Designing a minibinder against a bacterial Lrp/AsnC family transcriptional regulator

Target sequence: MMLARRKMRLGELADKVGLSPSPCLRRVKRLEREGYIEGYRAALRRDRVGLGFSVFVGVKIDGHANERALKFEEAINIMPEVIGCHLVSGEADYFLEVVVPDLEHYQRFLVGKLLSMPIVREVRSNIAIQTLKAGAPLPLAHLA

Starting binder sequence: MSKEELLEKGLKVFEKYLKKNPGISPRKAKLEKEMLEKTVKKGPEELVFFLLIISNGSMTPEKIEKMDAYIEKILNQ

The two are predicted to dock like this:
């Protein structure tokens, strides 16, 4: 069963796949139990909640010791402005997705939270000047 | 400095950025210019910060420590 469509009530989904509500509920619970479904949350429109300023951020750290890198990762993990963080290949060490209300808030985050960490050597910022595609459902055709 | 003078100085730096990056599409250049114009309304610090992060995206602790001097250098060249 595909769960890519939001806001569909369980009864409506069962009607579309030709199942009674109880078998459809069992299939959803199986997906949850087997770990395919991590949870449920509303997809908020960033521009409507005052978070219309997004920045993709490459970070280089001076992390010769694994312990220092882990401390950096722990610090990033508790920053609410950071909605994504990846250890990446290539020139940067980490790639972040940062959401804030505007450029002034980004500057305060960059200066006050990110560059203030002694391990951080360099930050490259790419402002999302226009968001063209976001929040797309996962492409599950390979599971067919 | 008046907003008009700040805009003029910011646009001179922006033109240099475009010359160094000839692959930037006209659509992208227009949108970046619109962002620049918004920063001018906020003042010279925000304008310079914007220009620094778009030029090569690089920001270091040294640039932060020297921000006031860097603002003066960029706007009075």
């Amino acid at each position: 069963m595909m769960l890519a469509r939001r806001k569909m009530r369980l009864g409506e989904l069962a009607d579309k796949v030709g199942l009674s509500p109880s078998p459809c509920l069992r299939r959803v619970k199986r997906l949850e139990r087997e770990g395919y479904i991590e949870g449920y949350r509303a997809a908020l429109r960033r521009d409507r909640v005052g978070l219309g300023f997004s920045v993709f951020v490459g970070v280089k750290i001076d992390g010769h010791a694994n312990e220092r890198a882990l401390k950096f990762e722990e610090a990033i993990n508790i920053m609410p402005e950071v909605i994504g963080c990846h250890l990446v290949s290539g020139e940067a060490d980490y790639f972040l997705e940062v959401v804030v209300p505007d450029l002034e808030h980004y500057q305060r985050f960059l200066v006050g939270k990110l560059l203030s960490m002694p391990i951080v050597r360099e930050v490259r910022s790419n402002i999302a000047i226009q968001t063209l595609k976001a929040g797309a459902p996962l492409p599950l055709a390979h599971l067919a | 400095m008046s907003k008009e003078e700040l805009l003029e100085k910011g646009l001179k730096v922006f033109e240099k950025y475009l010359k160094k990056n000839p692959g930037i599409s006209p659509r992208k250049a227009k949108l970046e210019k619109e962002m620049l114009e918004k920063t001018v309304k906020k003042g010279p610090e925000e304008l310079v910060f914007f220009l620094l992060i778009i030029s090569n995206g690089s920001m270091t602790p040294e640039k932060i420590e020297k921000m006031d001097a860097y603002i003066e250098k960029i706007l009075n060249q």

Every structure and binding outcome described here comes from computation, and none has been measured in an experiment.

1. What does P61R do in the binder's fourth helix? It brings a predicted gain. Pro61 only grazes the target, whereas Arg61 hydrogen-bonds to the backbone of target Leu115, Met117, Pro118 and Val120 and rests against Leu115 and Pro118. Arginine's long reach and hydrogen-bond donors suit backbone carbonyls, which probably outweighs the like charge of target Arg121 nearby. P61R is carried forward.

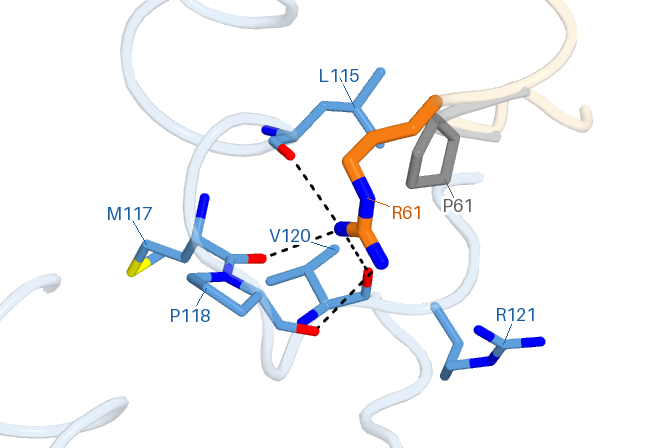
P61R, with the old side chain in gray, the new one in orange, and target Leu115, Met117, Pro118, Val120 and Arg121 in blue. The close-ups each come from a single predicted structure, whose polar contacts are dashed; some don't hold up in repeat predictions, and the text doesn't count them.

2. How does R27F, in the binder's second helix, compare with the best design so far? It comes out behind in the prediction. Arg27 hydrogen-bonds to target Gln130, which the phenyl ring can only brush. Losing that polar link is the likely cost, even though binder Lys28 gains contact with target Ile129. Arg27 stays.

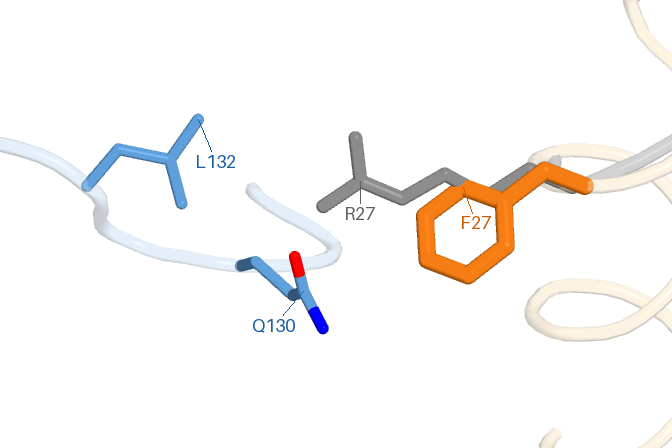
R27F beside target Gln130 and Leu132.

3. What happens with F49Y in the binder's third helix? Predicted affinity decreases. Phe49 nestles among target Leu103, Tyr106, Gln107 and Leu110, while Tyr49 keeps only Gln107 of these and picks up Val111. Binder Ser58 also loses its hydrogen bond to target Glu122. The added hydroxyl seems to shift the ring out of a snug, largely nonpolar site, so Phe49 is retained.

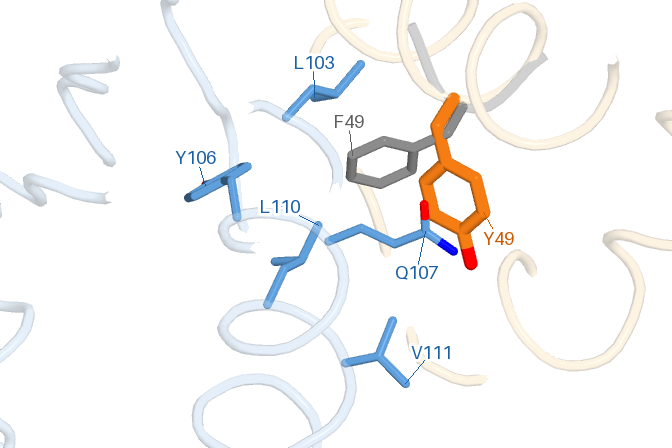
F49Y among target Leu103, Tyr106, Gln107, Leu110 and Val111.

4. How does the double mutant K42L/R61Q fare? It underperforms in silico and is set aside. Position 42, in the binder's second helix, skims the target's acidic Glu104 with either side chain. Gln61 still hydrogen-bonds to the backbone of target Leu115 and Met117, but no longer to Pro118 or Val120. Around target Leu103, binder Thr39 gains contact and Glu46 loses it. The shorter reach at 61 is a plausible cause, though K42L may contribute.

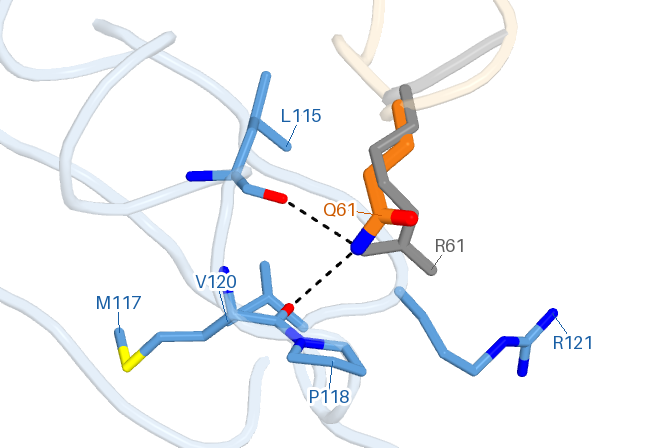
R61Q with target Leu115, Met117, Pro118, Val120 and Arg121.

5. What is the effect of F50I in the binder's third helix? The result is a predicted loss. Phe50 spans target Leu103 and Ile127, but Ile50 reaches only Leu103. Binder Met35 also loses touch with target Phe53, and binder Glu46 with Leu103. Isoleucine is hydrophobic too, so the problem is probably size and shape. Phe50 remains.

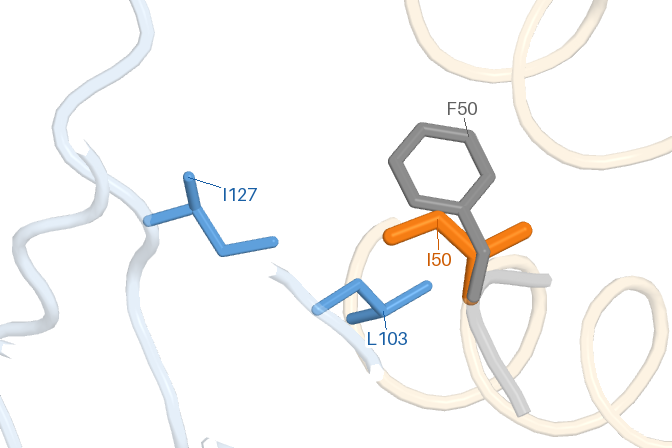
F50I with target Leu103 and Ile127.

6. Where does F50V/S58D leave the design? It falls far behind in the prediction and is dropped. No reliable bound arrangement emerges, so only the old contacts can guide an explanation. Valine is smaller still than isoleucine and may leave a gap by target Leu103 and Ile127. In the binder's loop, Ser58 hydrogen-bonds to target Glu122, which an aspartate could repel. Either mutation, or both, may be responsible.

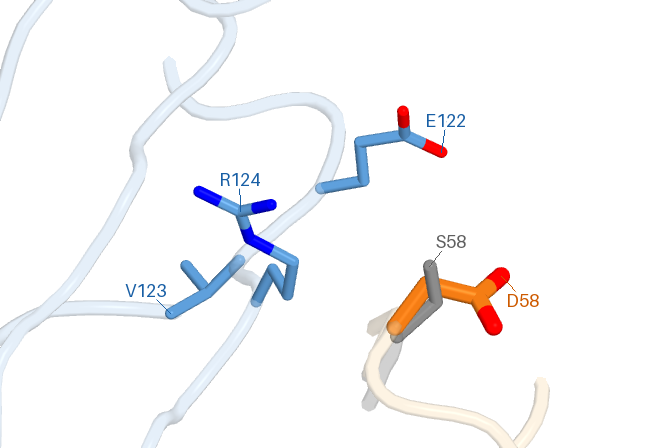
S58D with target Glu122, Val123 and Arg124.

7. What follows from S58R/M59F in the loop between the binder's third and fourth helices? Predicted affinity increases. Arg58 gives up serine's hydrogen bond to target Glu122 but lies along both Glu122 and Arg124, where the acid may offset the like charge. Phe59 keeps methionine's contact with target Leu110 and its backbone hydrogen bond with Val123, while losing Leu115. Broader contact at 58 or a better fit at 59 could explain the gain, and both mutations join the best design so far.

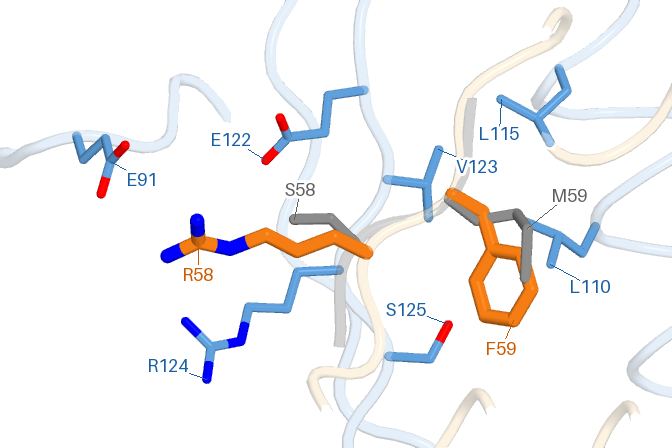
S58R/M59F with target Glu91, Leu110, Leu115 and Glu122 through Ser125.

8. How does E32F/R61M perform? This mutant shows a predicted loss and is discarded. In the binder's second helix, Phe32 leans on target Ile129 just as Glu32 does. Met61 still touches target Leu115, but its side chain cannot donate arginine's hydrogen bonds to the target backbone. Their disappearance is the likelier cause, and a new salt bridge between binder Arg58 and target Glu91 is not enough to compensate.

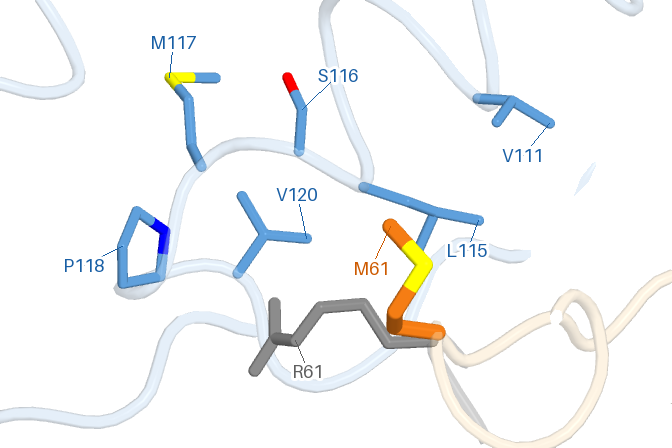
R61M with target Val111, Leu115, Ser116, Met117, Pro118 and Val120.

9. What comes of E46D/F49L, both in the binder's third helix? The pair underperforms in silico and is not adopted. Asp46 still touches target Leu103 and no longer holds its charge close to Glu104. Leu49 keeps target Leu103 and Gln107 but misses Tyr106 and Leu110, and binder Phe50 slips off Leu103. Binder Lys42 gains a salt bridge with target Asp102, and binder Ile53 meets Ser125. These additions apparently cannot make up for thinner hydrophobic packing.

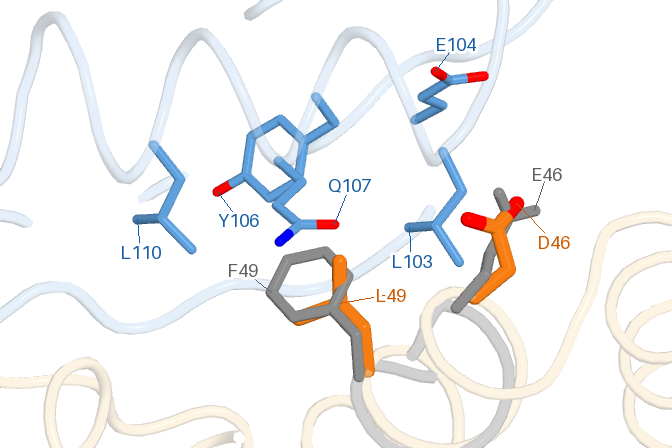
E46D/F49L with target Leu103, Glu104, Tyr106, Gln107 and Leu110.

10. What does L31N do in the binder's second helix? Predicted affinity is essentially unchanged. Leu31 lies against target Ile129 and Gln130, and Asn31 retains only Ile129. Tolerance of a polar replacement suggests that this position depends little on hydrophobic burial. The best design so far keeps Leu31.

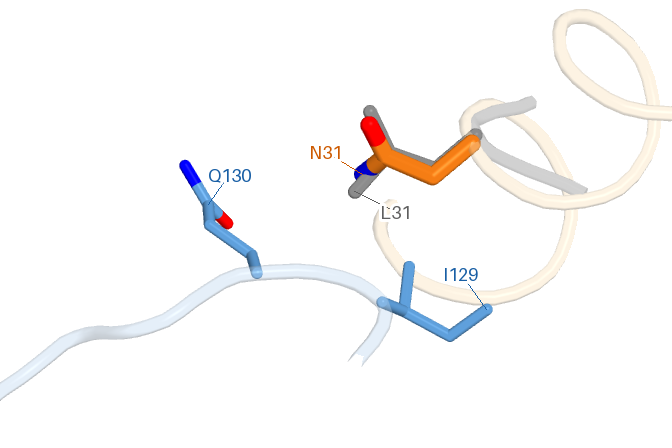
L31N beside target Ile129 and Gln130.

11. How does R27H compare? It comes out about level in the prediction. Like Arg27, binder His27 hydrogen-bonds to target Gln130. Together with R27F, this suggests that the hydrogen bond matters more here than arginine's length or charge. With no clear advantage for histidine, Arg27 stays.

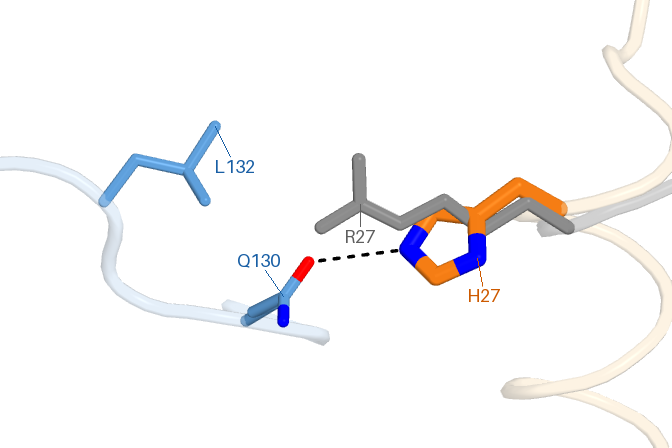
R27H beside target Gln130 and Leu132.

12. What is the outcome for K42R/N56Q? Predicted affinity decreases, and neither mutation is kept. Arg42 forms a salt bridge with target Glu104, which Lys42 only approaches, and binder Ile53 gains contact with target Ser125. At the end of the binder's third helix, Asn56 lightly touches target Arg124, while Gln56 finds no lasting partner. These mostly favorable-looking changes do not explain the loss.

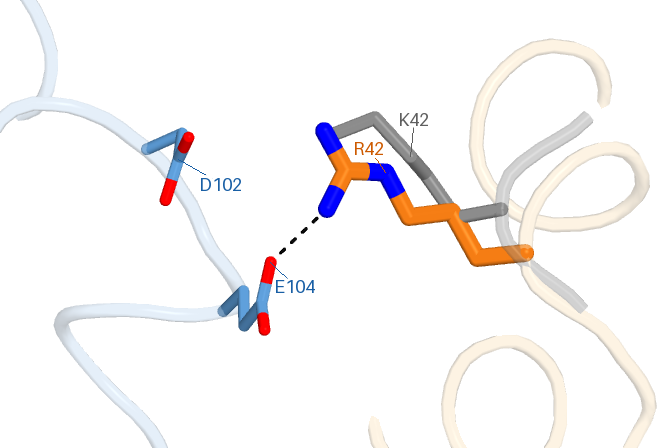
K42R near target Asp102 and Glu104.

13. What happens when F49N/F50W changes neighboring residues in the binder's third helix? There is a large predicted loss, and the mutant cannot be placed reliably on the target. Asparagine is small and polar for the site that Phe49 fills among target Leu103, Tyr106, Gln107 and Leu110. Tryptophan may be too bulky where Phe50 meets target Leu103 and Ile127. Their separate effects are unknown, and both phenylalanines remain.

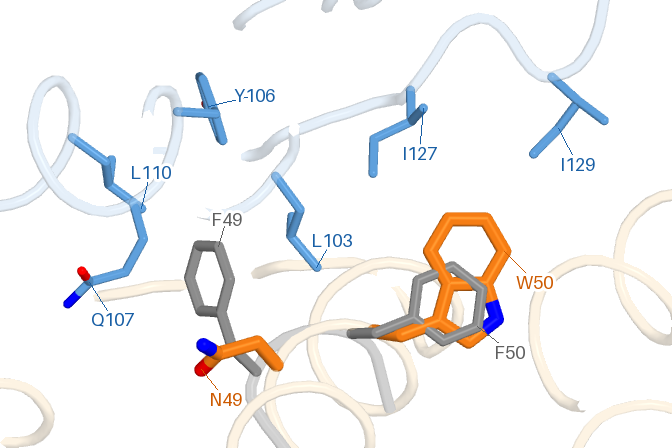
F49N/F50W with target Leu103, Tyr106, Gln107, Leu110, Ile127 and Ile129.

14. How does F49Q/F59K fare? It underperforms badly in silico and is rejected, with no trustworthy model of the complex. In the best design so far, Phe49 and Phe59 both press against target Leu110. A polar amide and a charged amine would be costly to bury there, which may be why the interface is no longer well defined.

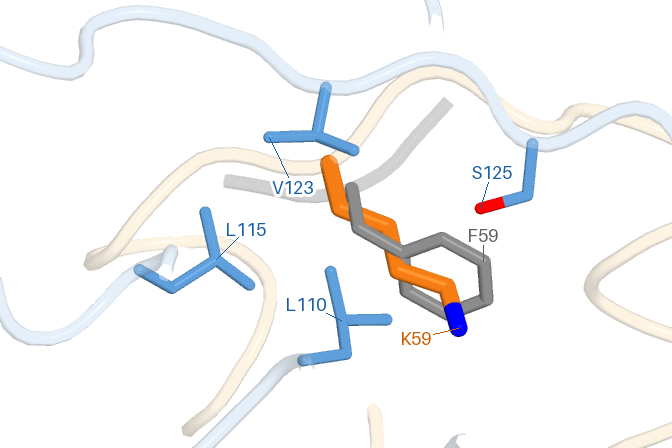
F59K with target Leu110, Leu115, Val123 and Ser125.

15. And what of F49I/F59G, at the same binder positions? Predicted affinity decreases sharply, and the way this mutant would dock is uncertain. Isoleucine stays nonpolar but lacks the ring's broad face. Glycine removes the side chain that covers target Leu110 and may loosen the loop whose backbone pairs with target Val123. Lost bulk is a reasonable explanation, and neither mutation is carried forward.

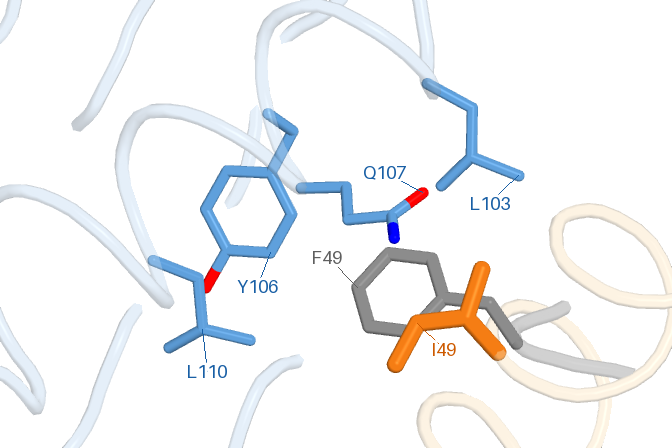
F49I with target Leu103, Tyr106, Gln107 and Leu110.

16. What does E46M/N56D do in the binder's third helix? It outperforms the best design so far in silico. Glu46 touches target Leu103 but puts a negative charge near Glu104, whereas neutral Met46 packs against both. Asp56 turns a glancing contact with target Arg124 into a hydrogen bond involving the backbone. Binder Lys42 also settles against Glu104, and binder Arg58 forms a salt bridge with target Glu91. Both mutations plausibly improve the charge match, though their shares cannot be separated, and both are kept.

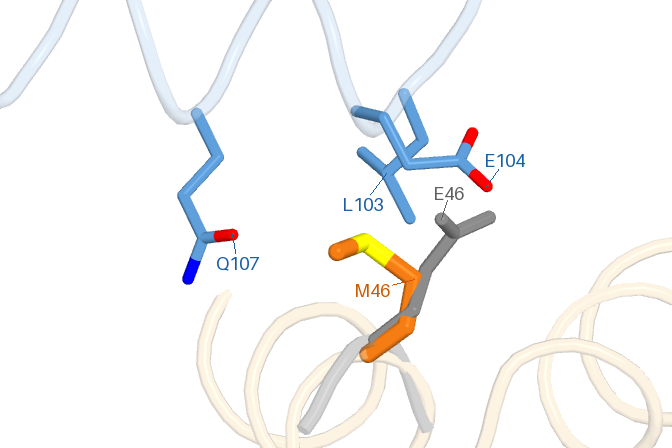
E46M with target Leu103, Glu104 and Gln107.

17. How does T39I/A69E affect the design? It gives neither a clear predicted gain nor a clear loss. In the binder's second helix, Ile39 makes fuller contact with target Leu103 than Thr39 does, while binder Lys28 loses contact with target Ile129. Position 69, in the fourth helix, has no consistent target partner as either alanine or glutamate. The pair is not adopted.

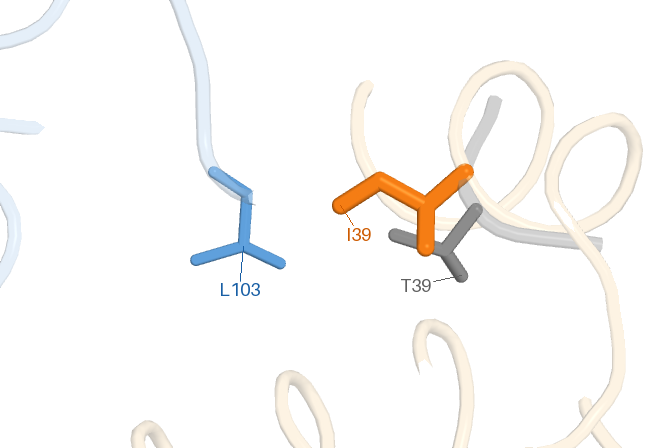
T39I, from T39I/A69E, beside target Leu103.

18. What does T39I do alone? The mutant again finishes roughly even in the prediction. Binder Ile39 rests against target Leu103, so A69E is unlikely to be hiding a benefit in the double mutant. Binder Met46, Phe49 and Phe50 already surround that leucine, and further cover may add little. Thr39 stays.

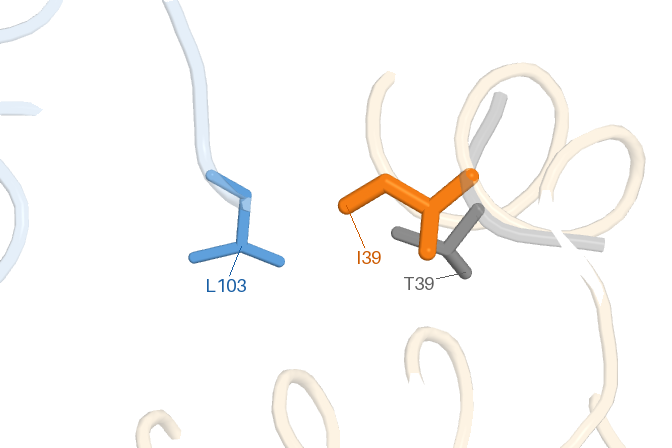
T39I beside target Leu103.

The overall best design is the one from mutant 16, carrying E46M/N56D/S58R/M59F/P61R. It comes out far ahead of the starting binder in the prediction, and its interface is modelled with confidence.

Final binder sequence: MSKEELLEKGLKVFEKYLKKNPGISPRKAKLEKEMLEKTVKKGPEMLVFFLLIISDGRFTREKIEKMDAYIEKILNQ

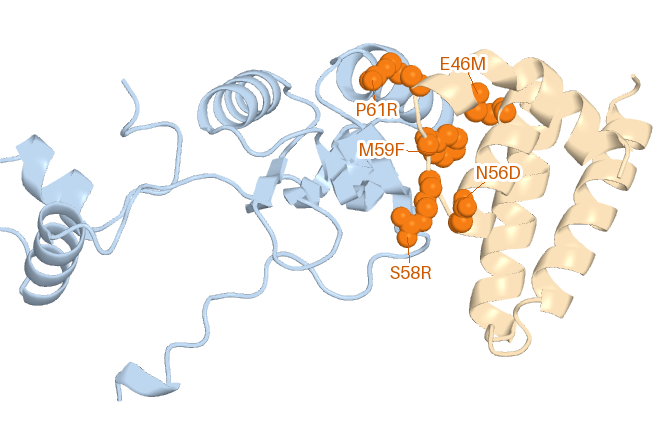
The final complex, with the target in pale blue, the binder in pale orange, and side chains that differ from the start as orange spheres.

What does this target want from a binder? The predictions favor a hydrophobic center, with phenylalanines at binder positions 49 and 50 covering target Leu103, Tyr106, Leu110 and Ile127. Even the conservative F49Y and F50I bring predicted losses. Binder Met35, Ile53, Phe59 and Ile64 extend this nonpolar surface. Position 59 accepts methionine or phenylalanine, and its backbone pairs with target Val123, as that of binder Gly57 does with Ser125 in the final model.

Around this center, the predictions favor arginine at binder position 61 to engage the target backbone from Leu115 to Val120, and a side chain that can hydrogen-bond to target Gln130 at position 27. They also support Arg58 near target Glu91 and Glu122, uncharged Met46 beside Glu104, and Asp56 beside Arg124, although each of these arrives as part of a pair. Binder positions 31, 39 and 69 appear indifferent to the changes tried.

The predictions argue against shrinking the central aromatic residues or making them polar, and against giving up the hydrogen bonds at binder positions 27 and 61. More tentatively, they disfavor acidic side chains facing target Glu104 or Glu122. An extra salt bridge or hydrophobic contact at the edge does not by itself guarantee a predicted gain.